# Nanobody variants against Pseudomonas aldose 1-epimerase

The target is aldose 1-epimerase from Pseudomonas, possibly just one domain of it.

Target sequence: MAPHLGASLVEWTLRSTGAPLLRPPAPQALENGLPGKLGCFPLIPWSNRIAQGGFDCPGGWLALEANSPNDPFPIHGSAWQQPWQVIEQSGQEALLQLDSLHPFAYCASLRIRLSGGQLQIAMLVTHTAKQPAWHGLGLHPYFPRTARTGYELECRASGSKYFLLYCPVGLDFFCIEPVSHPVNAHHLPGRPGLRLLEQGQSVALGFSMQCSLL

Starting nanobody, numbered sequentially along the chain: QVQLVESGGGLVQAGGSLRLSCAASGFDIELFNMGWYRQAPGKEREFVAAISYSDGSTYYADSVKGRFTISRDNAKNTVYLQMNSLKPEDTAVYYCAVVKTARRRSTRGVDYWGQGTQVTVSS

Here is the predicted structure of the unmutated complex.
């Protein structure tokens, strides 16, 4: 875990074989502060790119700026680029919290538990700003594409109606991202998968993976 | 959207029993610690019971230990509070809650509150 790097998971390996179950961290990824080179990070309060430089909320237009080099669109929300506070931790579990003011006030909690070859992730995001805003959420896990040990990951998700599969050419990873909404949902008819939250209202996402050797 | 809706409250004579239900929607309770709190008139909300998501361990306030039982049914996404040997002092609005940890008693450890259900115990 790297709480200071957007609550990123750094790595997850199978103890019996040493096989990585998430993409191993790139050299110096922790030193360079790069969540996109680690194993998994949260997507809060939206996933992927938002077009048109922002979106409408009941309190007016919410303007957003690009937040990643060489990408003209605001991407993946704000939580992945902020340090999270460790509330509790043990050898098997961590509870992290972020109180964000950007792009609007929200409080996010993330609990991660590793036990018995299962990785469990639970996210809860509460809108704390006075004016309502549209929320989405998700997770961005990176899976190794080249495996030398046979295994299965049985994945279960809740709070996500969508998955995004990202398979870049010539790289040794792929992503299956549980997300609540499609790309650019803020500008799609009906804002599918987004929830308009008033102060004190919450959305949640759960994701678990159980490893079995083949 | 996260919601918690309590039911099963009402009027009962001292020594009686009630079972409260808390129906959750918008998240799977199996991934979260859940609890019950109560608020008597003119008093602050106080801890009643909690159940851990990880191993099912249960925790109780001293005032209800041995009389109340928290349980959960993950398939129905519902948390229960069985209240036996009720006393007039148990009269309160009972709130289901999502809590950060099952061992923490403070209301500051609550992430989300339910709507509440009234329990009234007559002498």
């Amino acid at each position: 875990m790297a709480p200071h790097l957007g609550a990123s998971l750094v790595e997850w390996t199978l103890r019996s074989t040493g096989a990585p179950l998430l993409r191993p961290p790139a050299p110096q990824a922790l030193e360079n502060g790069l969540p996109g080179k680690l194993g998994c990070f949260p997507l809060i309060p939206w996933s992927n790119r938002i077009a048109q430089g922002g979106f409408d909320c009941p309190g007016g237009w919410l303007a957003l700026e690009a937040n990643s080099p060489n990408d003209p669109f605001p991407i993946h929300g704000s939580a992945w680029q902020q340090p999270w506070q460790v509330i509790e931790q043990s050898g098997q579990e961590a509870l992290l919290q972020l109180d964000s003011l950007h792009p609007f006030a929200y409080c996010a909690s993330l609990r991660i538990r590793l036990s018995g070859g299962q990785l469990q992730i639970a996210m809860l995001v509460t809108h704390t700003a006075k004016q309502p805003a549209w929320h989405g959420l998700g997770l961005h896990p990176y899976f190794p594409r080249t495996a030398r040990t046979g295994y299965e990951l049985e994945c279960r998700a809740s709070g996500s109606k969508y998955f995004l599969l990202y398979c870049p050419v010539g790289l040794d990873f792929f992503c299956i991202e549980p997300v609540s909404h499609p790309v650019n949902a803020h500008h799609l008819p009906g804002r599918p998968g987004l929830r308009l939250l008033e102060q004190g209202q919450s959305v949640a996402l759960g994701f678990s993976m159980q490893c079995s050797l083949l | 959207q996260v919601q918690l809706v309590e039911s099963g409250g009402g009027l009962v004579q001292a020594g009686g029993s009630l079972r409260l239900s808390c129906a959750a929607s918008g998240f799977d309770i199996e991934l979260f610690n859940m609890g019950w709190y109560r608020q008597a008139p003119g008093k602050e909300r106080e801890f009643v019971a909690a159940i851990s998501y990880s191993d099912g361990s249960t925790y109780y306030a001293d005032s209800v230990k041995g009389r109340f039982t928290i349980s959960r049914d993950n398939a129905k996404n519902t948390v229960y509070l069985q209240m036996n040997s009720l006393k007039p002092e148990d009269t309160a609005v009972y709130y289901c809650a999502v809590v950060k940890t099952a061992r923490r008693r403070s209301t500051r450890g609550v992430d989300y509150w339910g709507q509440g259900t009234q329990v009234t115990v007559s002498s």

Every structure and outcome below is a computed prediction, with nothing measured in a lab.

## p.Tyr112Trp

The CDR3 mutation p.Tyr112Trp is predicted to weaken binding sharply relative to the starting design, which remains the incumbent (the best design so far). The binder's Tyr112 rests against target Ser202, beside the spot where binder Val2 makes a backbone hydrogen bond. With tryptophan, the complex has no reliable modelled arrangement. The larger ring may crowd this spot, or the tyrosine hydroxyl may matter.

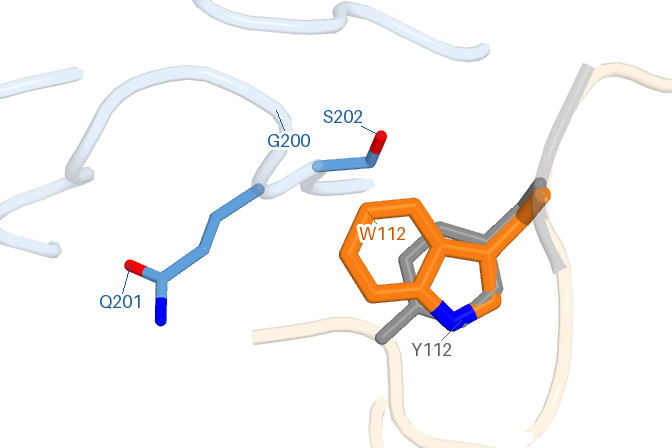
p.Tyr112Trp near target Gly200, Gln201 and Ser202, with the old side chain in gray, the new one in orange and target residues in blue. Here and below, any dashes link polar atoms that lie close in one sampled model; the description keeps to bonds found in a majority of the models.

## p.Ser54Ile and p.Tyr112Phe

Pairing p.Ser54Ile in CDR2 with p.Tyr112Phe in CDR3 is predicted to weaken binding, so neither is kept. Binder Ser54 lies against target Arg113, whereas Ile54 leans on target Glu93, and neighboring Tyr53 loses its hydrogen bond to that glutamate. Phe112 trades target Ser202 for Leu124, which binder Asp111 now touches too.

A hydrocarbon side chain is a poor partner for a carboxylate, so Ile54 is a plausible cause. The pair cannot separate that from the loss of the hydroxyl at 112.

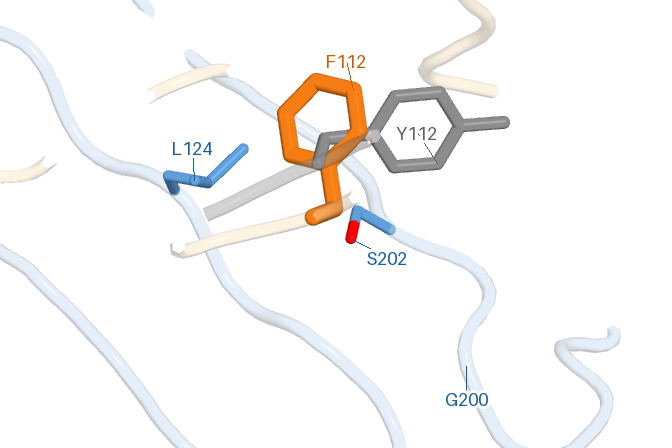
p.Tyr112Phe with target Leu124, Gly200 and Ser202.

## p.Lys100Asn

With p.Lys100Asn in CDR3, predicted binding is essentially unchanged, and the incumbent stays. The binder's lysine touches target Leu95 and hydrogen-bonds to Gln97. Asparagine keeps Leu95 but swaps the Gln97 bond for a backbone hydrogen bond with target Arg111, while binder Asp111 picks up target Leu124. The exchange looks roughly even, suggesting that the positive charge at 100 is dispensable here.

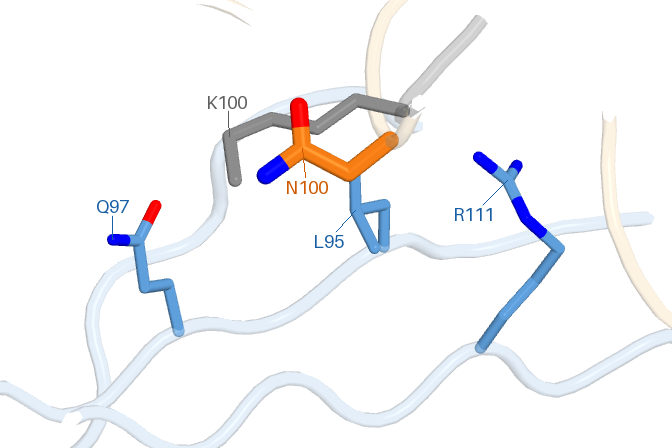
p.Lys100Asn with target Leu95, Gln97 and Arg111.

## p.Leu31Asp

In CDR1, p.Leu31Asp is predicted to weaken binding severely and is dropped. Binder Leu31 sits over target Gly206 and makes a backbone hydrogen bond with target Arg111. The aspartate variant yields no trustworthy pose.

A nearby arginine can make an acid look attractive, but the existing bond is a backbone interaction. The side chain itself covers a glycine, where a carboxylate would probably shed water without finding a compensating partner.

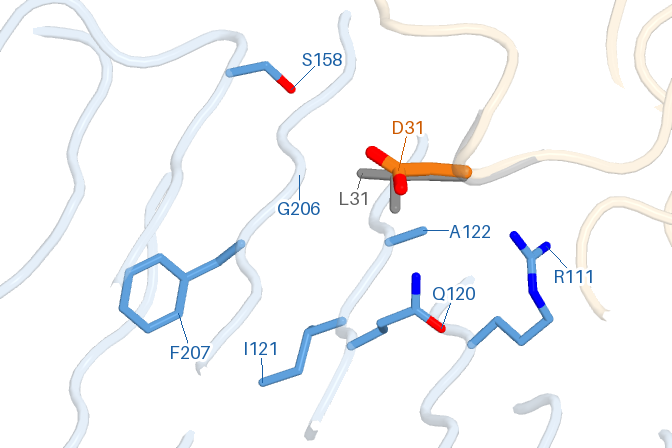
p.Leu31Asp laid onto the earlier design's pose, with target residues including Arg111, Ser158, Gly206 and Phe207.

## p.Leu31Asp and p.Phe32Glu

Combining p.Leu31Asp with its CDR1 neighbor p.Phe32Glu is also predicted to weaken binding greatly, and both are discarded. In the incumbent, Phe32 covers target Ala122 and Leu124, extending the nonpolar contact that Leu31 makes at Gly206. The doubly acidic variant cannot be placed with confidence.

Glutamate seems ill suited to that greasy surface. However, p.Leu31Asp already does this much damage alone, so the variant says little about position 32.

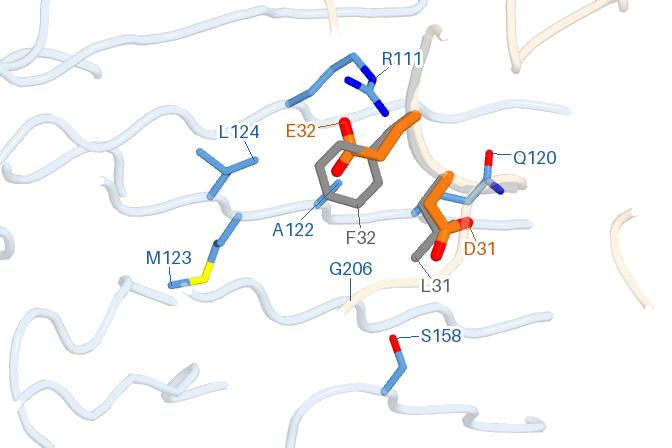
p.Leu31Asp and p.Phe32Glu laid onto the earlier design's pose, with target residues including Arg111, Ala122, Leu124 and Gly206.

## p.Tyr53Lys and p.Thr101Asp

Together, p.Tyr53Lys in CDR2 and p.Thr101Asp in CDR3 are predicted to weaken binding by a wide margin, leaving the incumbent in place. Binder Tyr53 lies against target Arg111 and Arg113 and hydrogen-bonds to Glu93 and Arg111. Binder Thr101 touches target Glu88.

No dependable pose emerges, but each mutation could bring like charges together: lysine beside the arginines, aspartate beside the glutamate. Either or both may be responsible.

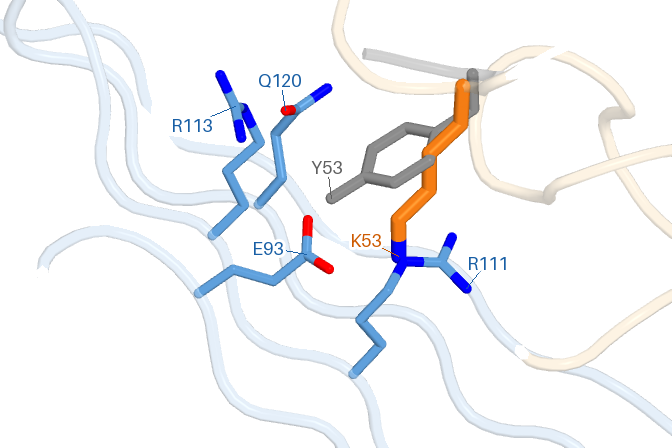
p.Tyr53Lys laid onto the earlier design's pose, with target Glu93, Arg111, Arg113 and Gln120.

## p.Phe27Tyr and p.Tyr53Lys

The variant carrying p.Phe27Tyr in CDR1 alongside p.Tyr53Lys is predicted to weaken binding drastically and is set aside. Binder Phe27 only grazes target Ala204, while Tyr53 engages Glu93 and the arginines. Again, the placement of the mutated binder is uncertain.

Lys53 is common to this variant and the previous one, which makes charge repulsion a reasonable suspicion. It is never tested alone, though, and the added hydroxyl at 27 could carry its own cost.

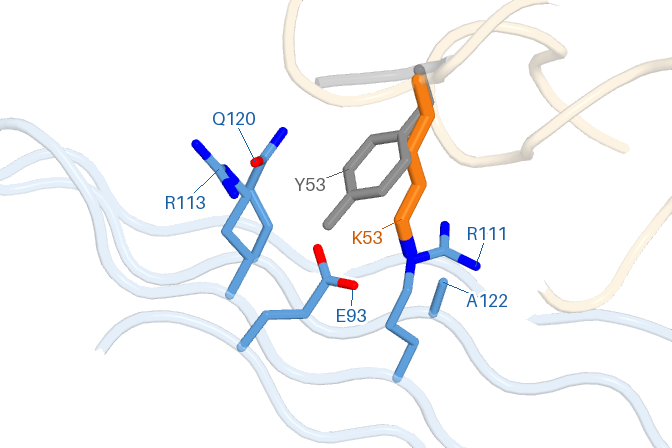
p.Tyr53Lys laid onto the earlier design's pose, with target Glu93, Arg111, Arg113, Gln120 and Ala122.

## p.Phe27Gln and p.Leu31Phe

The CDR1 mutations p.Phe27Gln and p.Leu31Phe are jointly predicted to weaken binding heavily, so the starting design is still the incumbent. One removes the ring that brushes target Ala204, and the other puts a ring in place of the leucine over target Gly206. With no credible pose for the variant, contacts cannot tell us which matters.

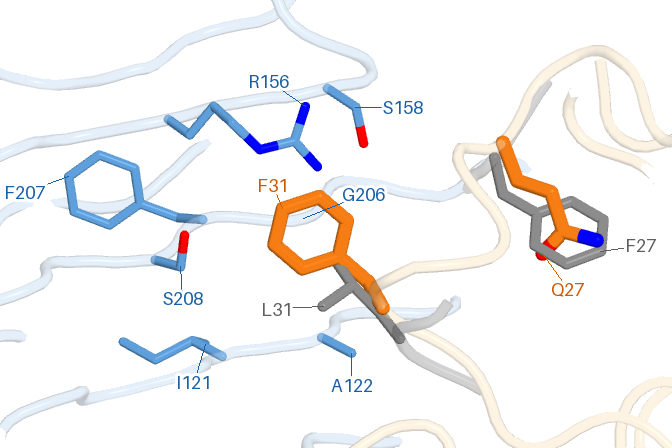
p.Leu31Phe and p.Phe27Gln, with target residues including Arg156, Ser158, Gly206 and Phe207.

## p.Leu31Phe

On its own, p.Leu31Phe is predicted to strengthen binding, and this variant becomes the incumbent. Phe31 keeps the backbone bond with target Arg111 and the contact with Gly206, and also reaches Ser158 and Phe207. Binder Phe32 gains target Met123 and Ala204, and binder Asp111 hydrogen-bonds to target Ser109, although binder Gln1 loses its bond to target Gln201.

Glycine leaves room on a strand's surface, which a flat ring probably fills better than leucine. The result also implicates p.Phe27Gln in the previous variant. Phe27 has so little target contact that its role may be to support the shape of CDR1.

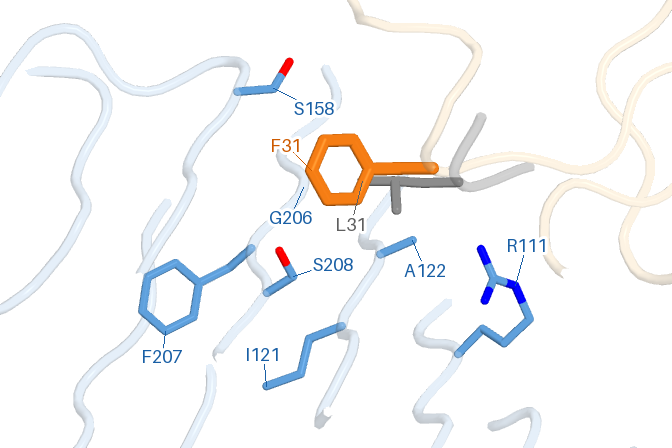
p.Leu31Phe with target residues including Arg111, Ser158, Gly206 and Phe207.

## p.Asn33Asp and p.Gly109Trp

Adding p.Asn33Asp in CDR1 and p.Gly109Trp in CDR3 is predicted to strengthen binding further, and both are carried forward. Binder Asn33 hardly reaches target Arg111, whereas the similarly sized Asp33 forms a salt bridge with it. Binder Gly109 has no lasting target contact, but Trp109 lies against Ile87 and Glu88.

Elsewhere, binder Gln1 regains its bond to Gln201, Phe27 settles onto Ala204 and Phe31 reaches Arg156. The binder also gives up contacts from Phe32 to Leu124 and Lys100 to Leu95, and the Tyr53 bond to Glu93. Both the charge pairing and the added buried surface are plausible gains, and their shares are unknown.

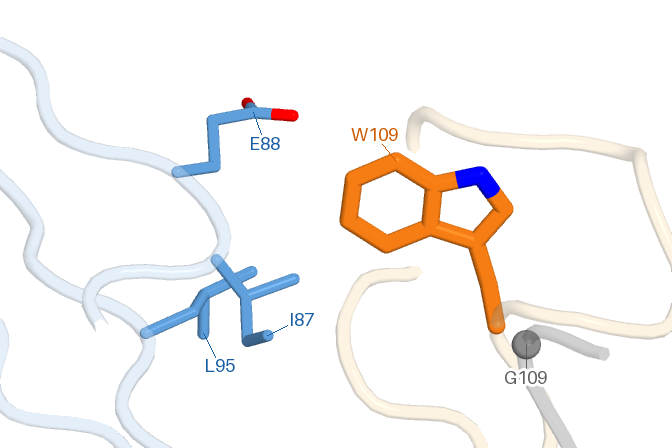
p.Gly109Trp with target Ile87, Glu88 and Leu95.

## p.Thr101Ser

Trimming a CDR3 side chain with p.Thr101Ser is predicted to weaken binding, so threonine stays. In the current incumbent, Thr101 rests on target Leu95. Serine only skims Leu95 and Glu93, and binder Gln1 loses contact with target Leu197. Since serine retains the hydroxyl, the missing methyl group is the likely cause: it gives the leucine a nonpolar partner.

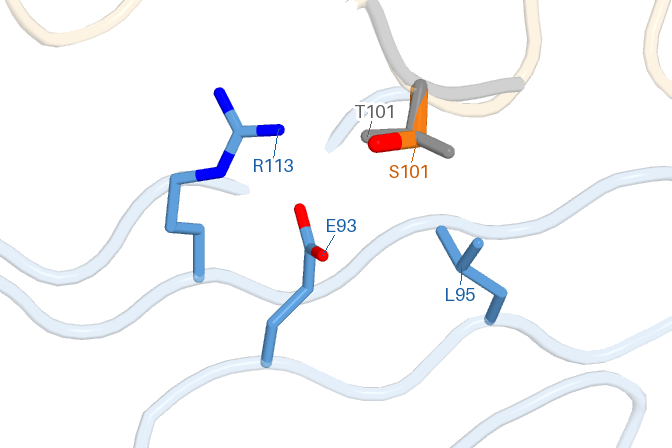
p.Thr101Ser with target Glu93, Leu95 and Arg113.

## p.Tyr53Asp

The CDR2 mutation p.Tyr53Asp is predicted to strengthen binding and gives a new incumbent. By this stage, binder Tyr53 simply leans on target Gln120. Aspartate instead forms salt bridges with target Arg111 and Arg113, joining binder Asp33 at that basic patch.

Binder Ser54 loses its hydrogen bond and packing with Arg113, and Gln1 slips off target Leu197, but the charge pairing apparently outweighs this. A preference for negative charge here also fits both Lys53 variants.

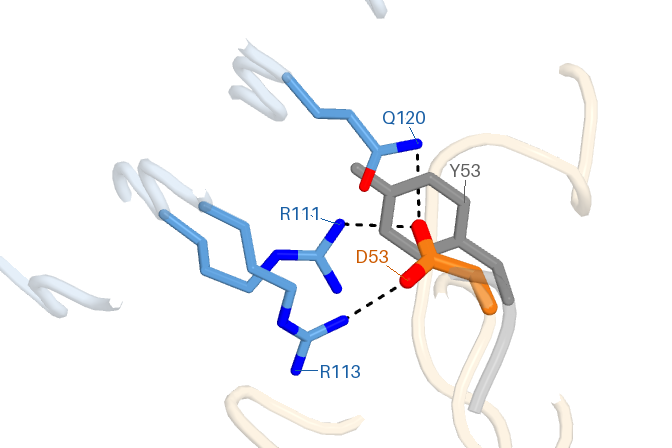
p.Tyr53Asp with target Arg111, Arg113 and Gln120.

## p.Asp33Glu

Lengthening the CDR1 acid with p.Asp33Glu leaves predicted binding about level, and Asp33 is retained. Either residue makes salt bridges with target Arg111 and Arg113. Glutamate adds packing against Arg111 and binder Ser54 returns to Arg113, while binder Phe31 loses target Ala157 and Trp109 loses Leu95. The flexible arginines seem able to accommodate either length.

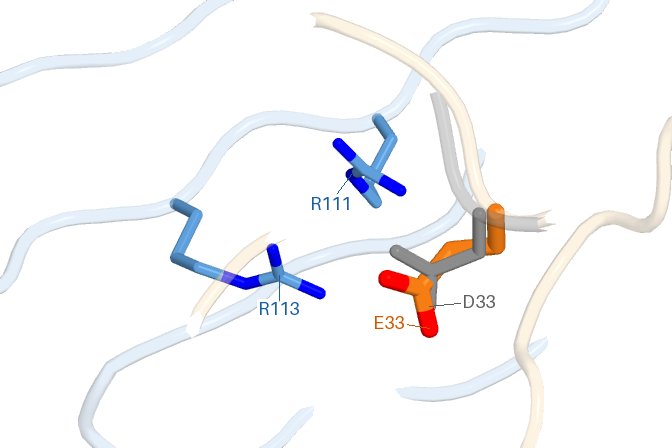
p.Asp33Glu with target Arg111 and Arg113.

## p.Phe31Leu and p.Asp53Glu

The reversion p.Phe31Leu in CDR1, combined with p.Asp53Glu in CDR2, is predicted to weaken binding, and neither is adopted. Leu31 keeps the backbone bond with target Arg111 and still touches Ser158 and Gly206, but lacks the ring's reach to Arg156, Ala157 and Phe207. Binder Phe32 shifts off Met123 and onto Leu205 and Gly206.

Glu53 preserves the salt bridges to both arginines and adds a hydrogen bond to target Gln120. Given the earlier single mutation at 31, losing the ring is the likelier cause, though Glu53 is not tested separately.

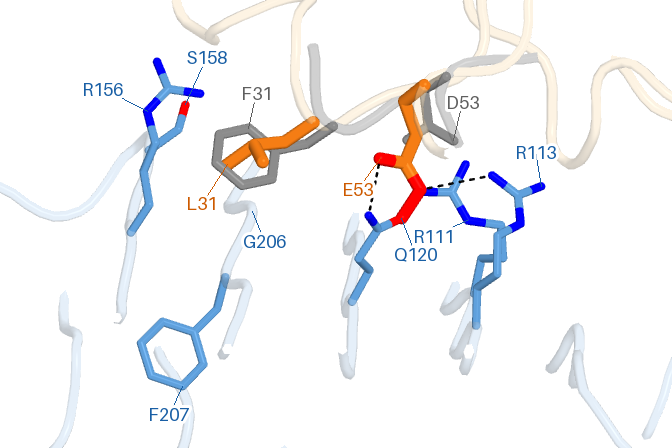
p.Phe31Leu and p.Asp53Glu, with target residues including Arg111, Arg113, Gln120, Arg156 and Phe207.

## p.Asp53Pro

Putting proline into CDR2 with p.Asp53Pro is predicted to weaken binding, and the incumbent holds. Pro53 touches target Arg113 but cannot replace the aspartate's salt bridges. Binder Phe31 also loses its backbone bond with target Arg111, while Lys100 gains one, and Gln1 moves from target Gln201 to Leu197. The lost charge is the simplest explanation, although proline may also distort the loop.

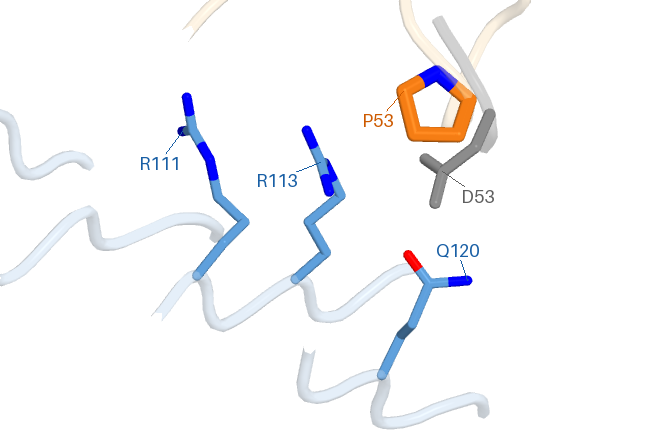
p.Asp53Pro with target Arg111, Arg113 and Gln120.

## What the predictions favor for this target

The best design carries p.Leu31Phe, p.Asn33Asp, p.Tyr53Asp and p.Gly109Trp. It has a confidently modelled interface and is predicted to bind much more strongly than the starting nanobody.

Final sequence: QVQLVESGGGLVQAGGSLRLSCAASGFDIEFFDMGWYRQAPGKEREFVAAISDSDGSTYYADSVKGRFTISRDNAKNTVYLQMNSLKPEDTAVYYCAVVKTARRRSTRWVDYWGQGTQVTVSS

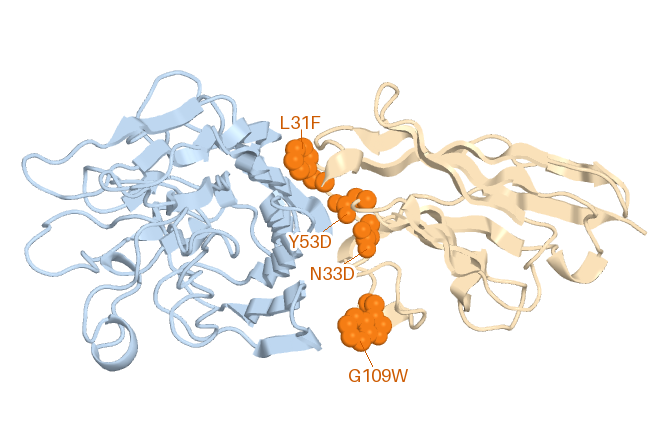
The whole final complex, with the target in pale blue, the binder in pale orange and side chains that differ from the start as orange spheres.

The predictions favor a binder that covers the target's strands with nonpolar groups and matches the charges among them. Binder position 31 does best with phenylalanine over target Gly206 and Phe207, next to Phe32 on Ala122, Met123 and Ala204. Target Arg111 and Arg113 suit acids at binder positions 33 and 53, with aspartate or glutamate serving at 33 and aspartate best supported at 53.

In CDR3, the favored side chains are threonine at 101 against target Leu95, tyrosine at 112 against Ser202 and, on evidence shared with Asp33, tryptophan at 109 over Ile87, Glu88 and Leu95. Position 100 tolerates lysine or asparagine. Modelled contacts never probed by mutation include binder Val2 with target Ser202, Glu30 with Arg156, Arg103 with Glu88 and Glu93, and Arg104 with Glu88.

The predictions argue against aspartate at 31, proline at 53, serine at 101 and tryptophan at 112. From paired mutations only, they also caution against lysine at 53 and against replacing Phe27, however little of the target it touches.